# A helical minibinder against a tetratricopeptide repeat protein

The target was a tetratricopeptide repeat protein from Gammaproteobacteria, possibly a single domain of it: MRTRINEAILLRKRGSHKESRQLLRTVLANSFYAASAHLNIAWSYDNEGKEQQAIEHYRLALKGPLSPNERFDALFGLASTYRSLGCYEDALDYFQQTITEFPSNLETQPFYAMCLYPFNLKMQVSISENYP

The starting design was a 93-residue minibinder: DDDSDDIKKEIFRFFDKLLLKKIREYIEYAEEKGGKVTEEELKEFLEKVKEEVKEELEKKFPSLDKKTVEEIVKQFEELFLIAVEIIKKRLGR

Backbone model:
């Protein structure tokens, strides 16, 4: 099961997102690995910009057993995905939960601050002009 | 189903992942220095970060024009420096 998750991670990094998710779905019946598989499915959807599907799988991952590093990644990922959608209240809530559970992970603080201010407006305009 | 919107979202997600990575690298660097990073050391670290961000963006998104890459790097620098100030404050300096 861990080997399949590792293969799915490699598939995702190569851009083979559908294949990665198909492999991860074969892991979901195993209660010990299902949460980790959901986390990796969520990352795959995030990399494709499919935020609603990513959110569903982050939530499923958080219902099961995750290592501390995996739990941080799930909470942070969920918060970041809400921020990408412009759902700033949800993003702030999950960034705050991430800070509460992982207070020594200082890297979360700037992302919480970014939800309070629209830092990316000029970058958004430039990117939009590149991809009309 | 608009592939143009998907690639824009990919760029924003990549930006955030790269920012998280570089903030983590800075935290390790600052801890290695005993929490005493000089302005000159920060400037040198930041210039390396900006070069790496530019290279990663051009590699991952070769269709981005030069002006857009420069704007993304500028925004990255601004957010990174805000992150440095927050980290200094939290480390109790």
């Amino acid at each position: 099961m861990r080997t399949r998750i590792n293969e799915a991670i490699l598939l995702r990094k190569r851009g083979s997102h559908k294949e990665s998710r198909q492999l991860l779905r074969t892991v979901l019946a195993n209660s010990f690995y299902a949460a980790s598989a959901h986390l990796n499915i969520a990352w795959s959807y995030d990399n494709e910009g499919k935020e609603q599907q990513a959110i569903e799988h982050y939530r499923l991952a958080l219902k099961g057993p995750l290592s501390p590093n995996e739990r941080f990644d799930a909470l942070f990922g969920l918060a970041s995905t809400y921020r990408s959608l412009g759902c700033y209240e949800d993003a702030l809530d999950y960034f705050q939960q991430t800070i509460t559970e992982f207070p020594s992970n200082l890297e979360t603080q700037p992302f919480y601050a970014m939800c309070l201010y629209p830092f990316n407006l000029k970058m958004q305009v430039s990117i939009s002009e590149n991809y009309p | 189903d608009d592939d143009s919107d998907d690639i824009k979202k990919e760029i924003f997600r990549f930006f955030d992942k790269l920012l998280l990575k570089k903030i983590r690298e800075y935290i390790e660097y600052a801890e290695e220095k005993g929490g005493k990073v000089t302005e000159e050391e920060l400037k040198e670290f930041l210039e390396k970060v900006k070069e790496e961000v530019k290279e990663e963006l051009e590699k991952k998104f070769p269709s981005l024009d030069k002006k857009t890459v420069e704007e993304i790097v500028k925004q990255f620098e601004e957010l990174f420096l805000i992150a440095v100030e927050i980290i200094k404050k939290r480390l109790g300096r």

All structures and outcomes here were computed, with each verdict resting on a prediction rather than an experiment.

The binder met the site with its first and third helices. Helix 1 ran from the target's Y131, I127 and M123, across nonpolar F111 and M114, to L106, forming salt bridges with target R83 and E107. Helix 3 lay alongside, reaching from target N130 past F119 and P110 to Q109.

## The ends of the interface and helix 3

The first candidate, I7D/I87E, put acids in place of two binder isoleucines: I7 in helix 1, which lay against target Y131, and I87 in helix 3, which touched target L106. The pair was predicted to impair binding. No reliable bound arrangement emerged. A charge beside a leucine may have been costly, but the two replacements were not tested separately.

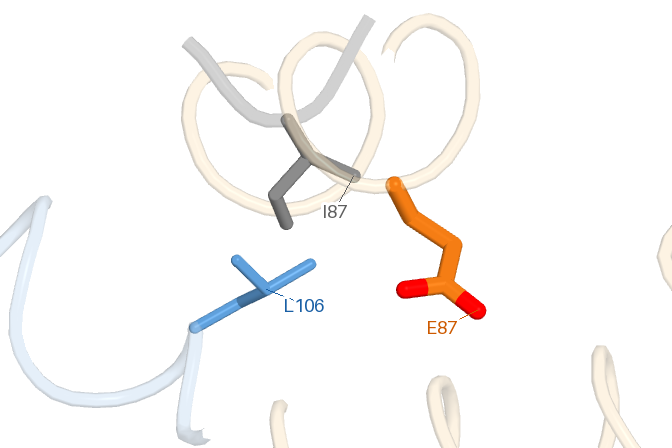
I87E beside target L106, with the old side chain gray, the new one orange and target residues blue, as in all close-ups. In every panel, a dashed line is a polar contact in that particular model; the text goes by what most predictions agree on, which may be fewer bonds.

E71Y replaced a helix 3 glutamate that rested on target S126. Computed binding stayed about level, and the replacement was not kept. The tyrosine met the same serine, suggesting that this contact had little preference between an acid and an aromatic ring.

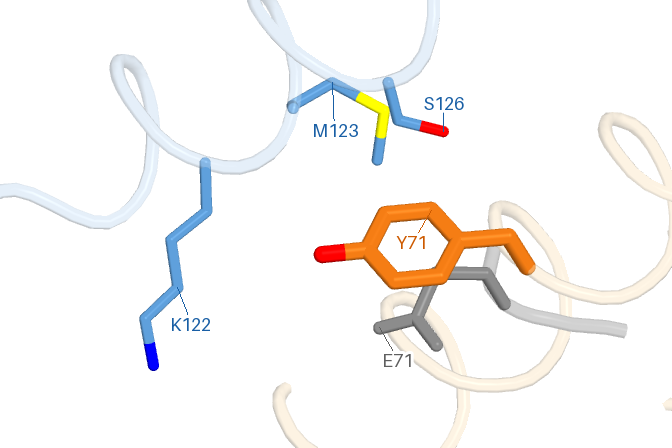
E71Y with target K122, M123 and S126.

R13G/A83G removed two binder side chains: R13 in helix 1 only grazed target D46 and S84, while A83 in helix 3 sat against target P110. The pair was predicted to be harmless but was not carried forward. G13 made no lasting contact and G83 just brushed the proline, so neither original side chain seemed to contribute much in this arrangement.

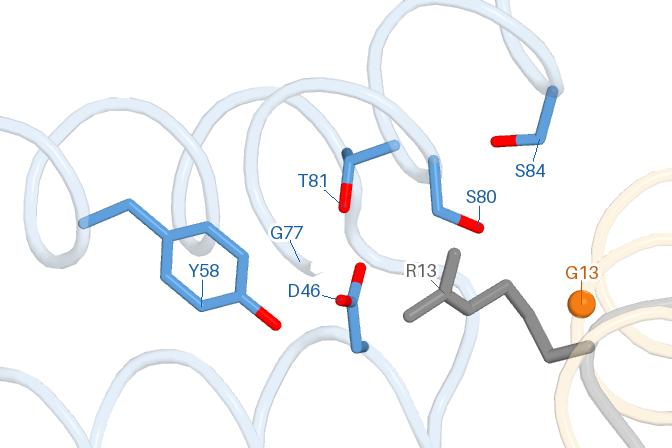
R13G with target D46, S80, T81 and S84 among the surrounding residues.

A83Y exchanged that same alanine on target P110 for a large aromatic residue. Computed binding went down, and the binder could not be placed with confidence. Since glycine had been tolerated, the likeliest explanation was a shortage of room where helix 3 approached the proline.

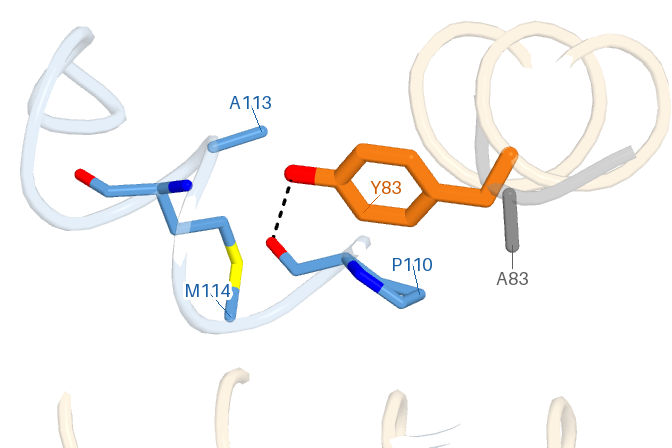
A83Y with target P110, A113 and M114.

## The nonpolar face and its edge

L20N altered a helix 1 leucine nestled among target F76, E107 and F111. It was predicted to be harmful, leaving the binder's position uncertain. Asparagine is close to leucine in size, but its amide needs hydrogen-bond partners, which two phenylalanine rings would probably have failed to supply.

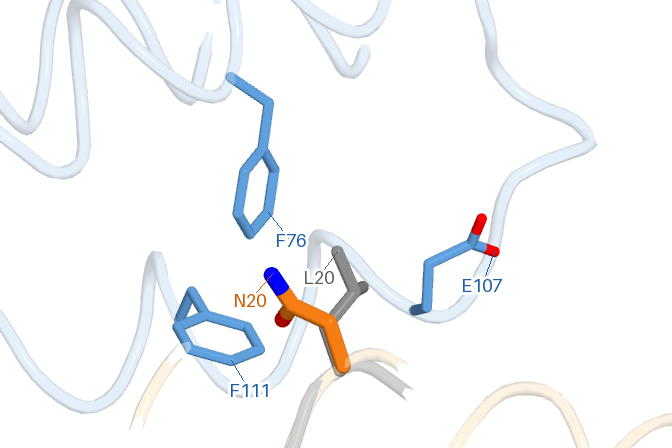
L20N, overlaid on the earlier design's pose, with target F76, E107 and F111.

T68V changed a helix 3 threonine that touched target S126, I127 and N130 and hydrogen-bonded to N130. Computed binding scarcely moved, and the starting design remained the best so far. Valine, similar in shape but without a hydroxyl, kept all three neighbours and lost the hydrogen bond. That bond was apparently dispensable, as can happen where water competes for the same groups.

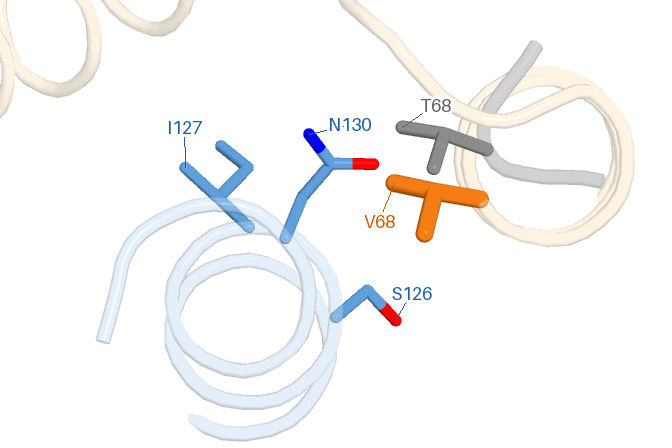
T68V with target S126, I127 and N130.

F15A trimmed away a helix 1 ring that leaned on target M123. This candidate was predicted to impair binding and gave no dependable complex. The ring may have covered important nonpolar surface or supported the binder's own helix packing.

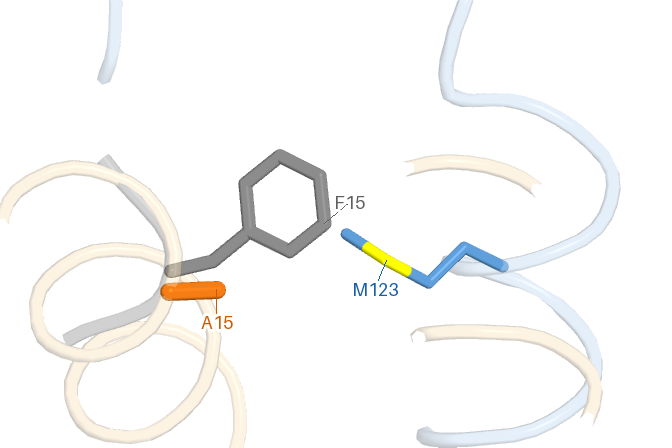
F15A, superimposed on the earlier design's pose, beside target M123.

## Helix 1 and the surface from target F111 to S84

I7E/L19M combined two helix 1 replacements, at the isoleucine touching target Y131 and at a leucine touching target F111 and M114. Computed binding went up sharply, making this the best design so far. E7 had no stable target partner, and M19 kept only F111. Elsewhere, binder I23 reached target F111, and binder I86 and I87 reached target P110, while contacts with target S126 fell away. Releasing one end, adding a flexible methionine, or both may have let the helices settle better; neither replacement could be credited alone.

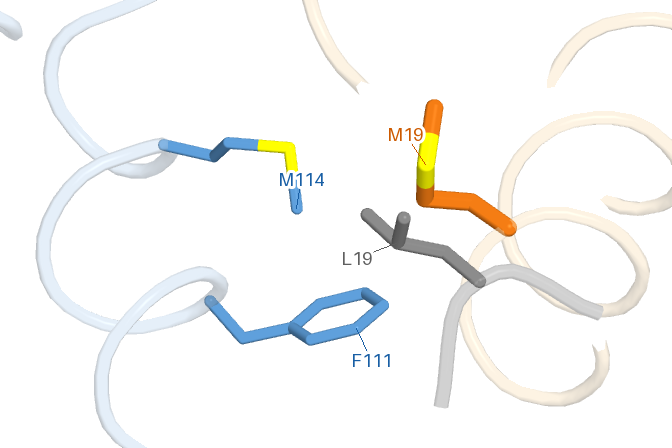
L19M with target F111 and M114.

On that new background, R13L/D16T replaced two charged helix 1 residues. R13 now formed a salt bridge with target E51, and D16 formed one with target R83. The pair was predicted to be very harmful, and no trustworthy placement was found. Losing both complementary charges was a plausible cause, although their separate shares remained unknown.

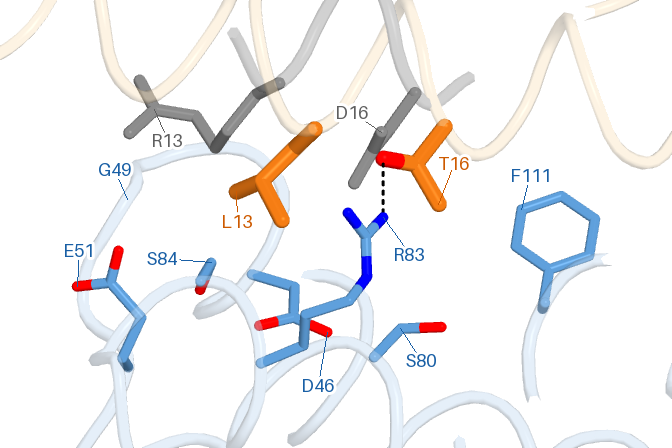
R13L/D16T with target residues including D46, E51, S80, R83 and S84.

F12I placed a smaller, branched side chain in helix 1, where the phenylalanine by now only skimmed target S84. It was predicted to improve binding greatly and joined I7E/L19M in the best design so far. I12 fitted against S84 as the binder shifted. Binder K9 came to rest on target E51 and S84, and binder R13 gained a hydrogen bond to the backbone of target D46. Removing the bulky ring probably let this stretch of helix approach the polar patch more closely.

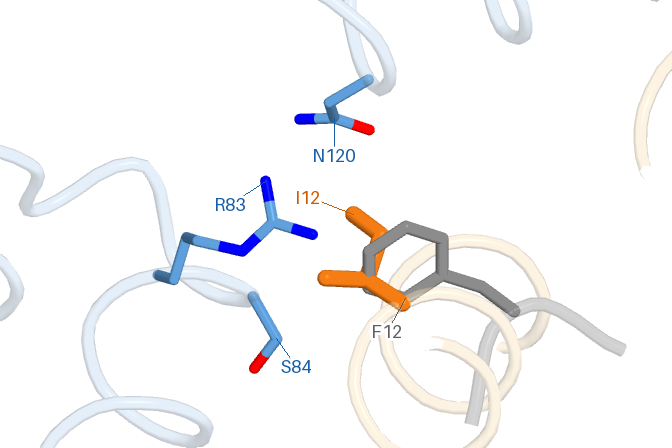
F12I with target R83, S84 and N120.

## The charged contacts and the surface near target Y117

K9R/R90E changed both helices. Binder K9 had touched target S84 and formed a salt bridge with target E51, while binder R90 had hydrogen-bonded to target Q109. Computed binding fell steeply. R9 preserved the lysine's contacts and added target L85, but E90 lay against target L106 instead of Q109. The binder shifted, and its E78 and L79 lost hold of target Y117. These helix 3 losses offered a likely explanation, though either replacement could have caused the shift.

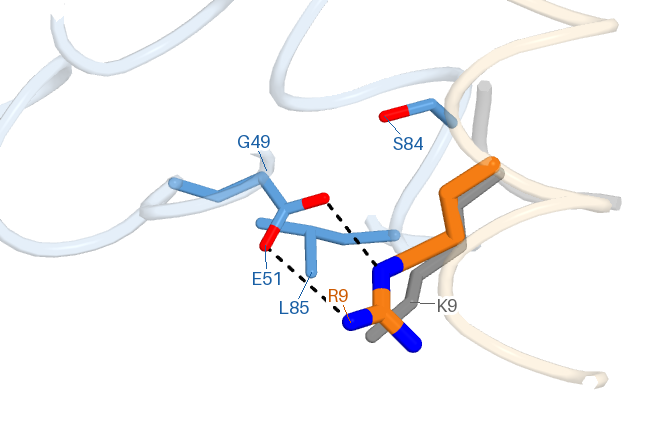
K9R with target G49, E51, S84 and L85.

L79M replaced a helix 3 leucine seated on target M114 and Y117. It was predicted to impair binding severely. Methionine retained M114 but met target F119 in place of Y117, and the hydrogen bond from binder E78 to Y117 disappeared. Leucine's branched shape seemed to matter here beyond its nonpolar character.

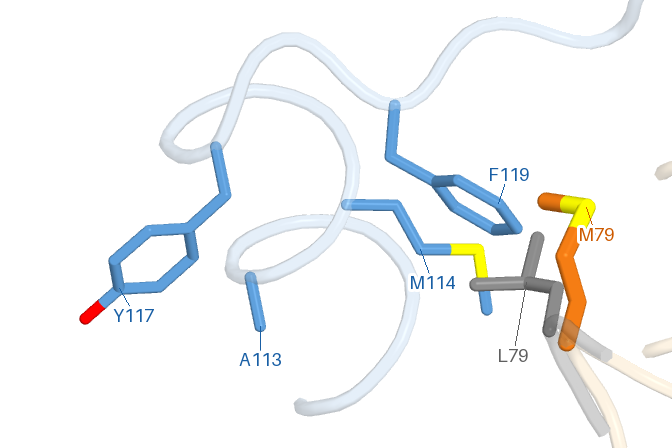
L79M with target A113, M114, Y117 and F119.

R13K exchanged one positive side chain for another in helix 1. The arginine by this stage formed salt bridges with target D46 and E51, touched target T81, and hydrogen-bonded to target S84 and the D46 backbone. Computed binding dropped markedly. Lysine kept both salt bridges and the backbone bond but lost the hydrogen bond to S84, and binder E78 and L79 again parted from target Y117. Arginine's broad, flat end can engage more partners at once, which probably steadied the whole arrangement. Glycine had been tolerated here only before this network formed.

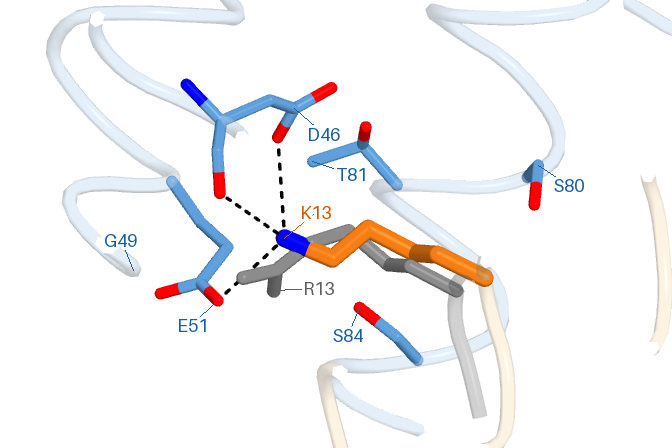
R13K with target residues including D46, E51, T81 and S84.

R24K made the same exchange farther along helix 1, at an arginine that lay against target E107 and formed a salt bridge with it. The replacement was predicted to be strongly harmful. Lysine still touched E107, but the salt bridge was gone, suggesting that the pairing needed arginine's reach or geometry.

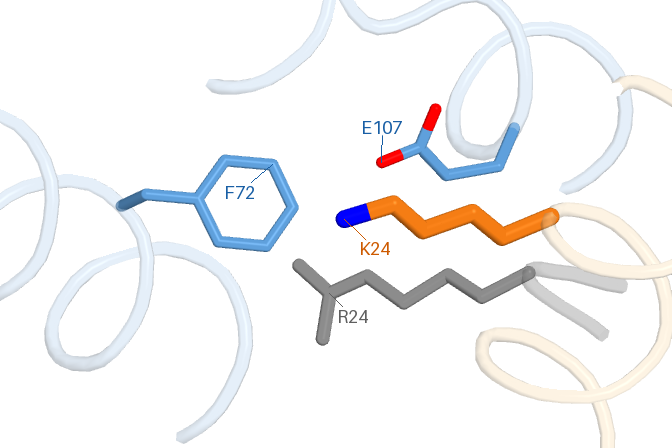
R24K with target F72 and E107.

## The helix ends and the middle of helix 3

L91R put a charge at the end of helix 3, where leucine touched target L106. Computed binding went far down. Arginine still contacted L106, so the contacts did not explain the loss well; a charged group may simply have been a poor match for that nonpolar surface.

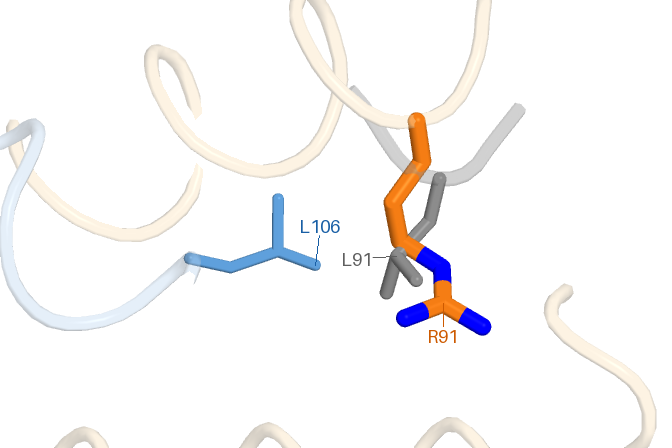
L91R beside target L106.

E32A shortened a helix 1 glutamate with no persistent target contact. It was predicted to be harmless, though it brought no gain and was not retained. Alanine also stayed clear of the target, consistent with a position outside the interface.

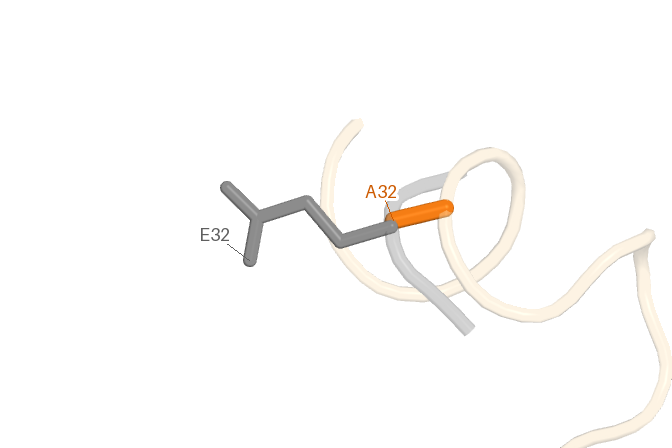
E32A, with no target residue near enough to be drawn.

Q75M replaced a helix 3 glutamine lying against target Y117 and F119. Computed binding declined by a wide margin. Methionine met target K122 and M123 instead, and the binder shifted, bringing its S4 and E7 to target Y131 while losing contacts with target M114, Y117 and F119. The more nonpolar side chain may have favored a different placement whose new contacts did not repay those lost.

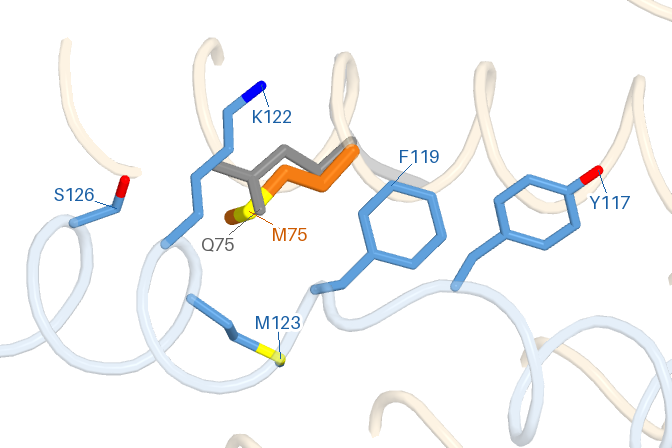
Q75M with target Y117, F119, K122, M123 and S126.

## The interface as a whole

The best design overall carried I7E/F12I/L19M and was predicted to bind far better than the start: DDDSDDEKKEIIRFFDKLMLKKIREYIEYAEEKGGKVTEEELKEFLEKVKEEVKEELEKKFPSLDKKTVEEIVKQFEELFLIAVEIIKKRLGR

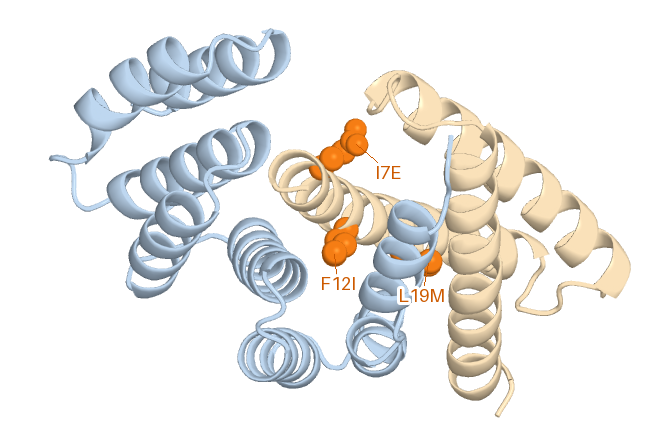
The whole final complex, with the target pale blue, the binder pale orange and the side chains that differ from the start as orange spheres.

On helix 1, the predictions favored closely matched charges: K9 facing target E51, R13 engaging target D46, E51 and S84, D16 facing target R83, and R24 facing target E107. Lysine was a poor substitute for either arginine. The favored nonpolar residues were a compact I12 against target S84, an aromatic F15 by target F119, and L20 among target F72, F76 and F111. M19, on target M114, was supported only in combination with E7.

On helix 3, the predictions favored Q75, E78 and a branched L79 around target Y117, a small residue at position 83 over target P110, and a nonpolar L91 on target L106. The case for binder I87 and R90 rested on paired replacements. The things to avoid were bulk at binder position 83, a polar side chain at 20, removal of the ring at 15, methionine at 75 or 79, and a positive charge at 91. Extra contacts alone were a poor guide: several candidates gained them at target F111 while computed binding fell.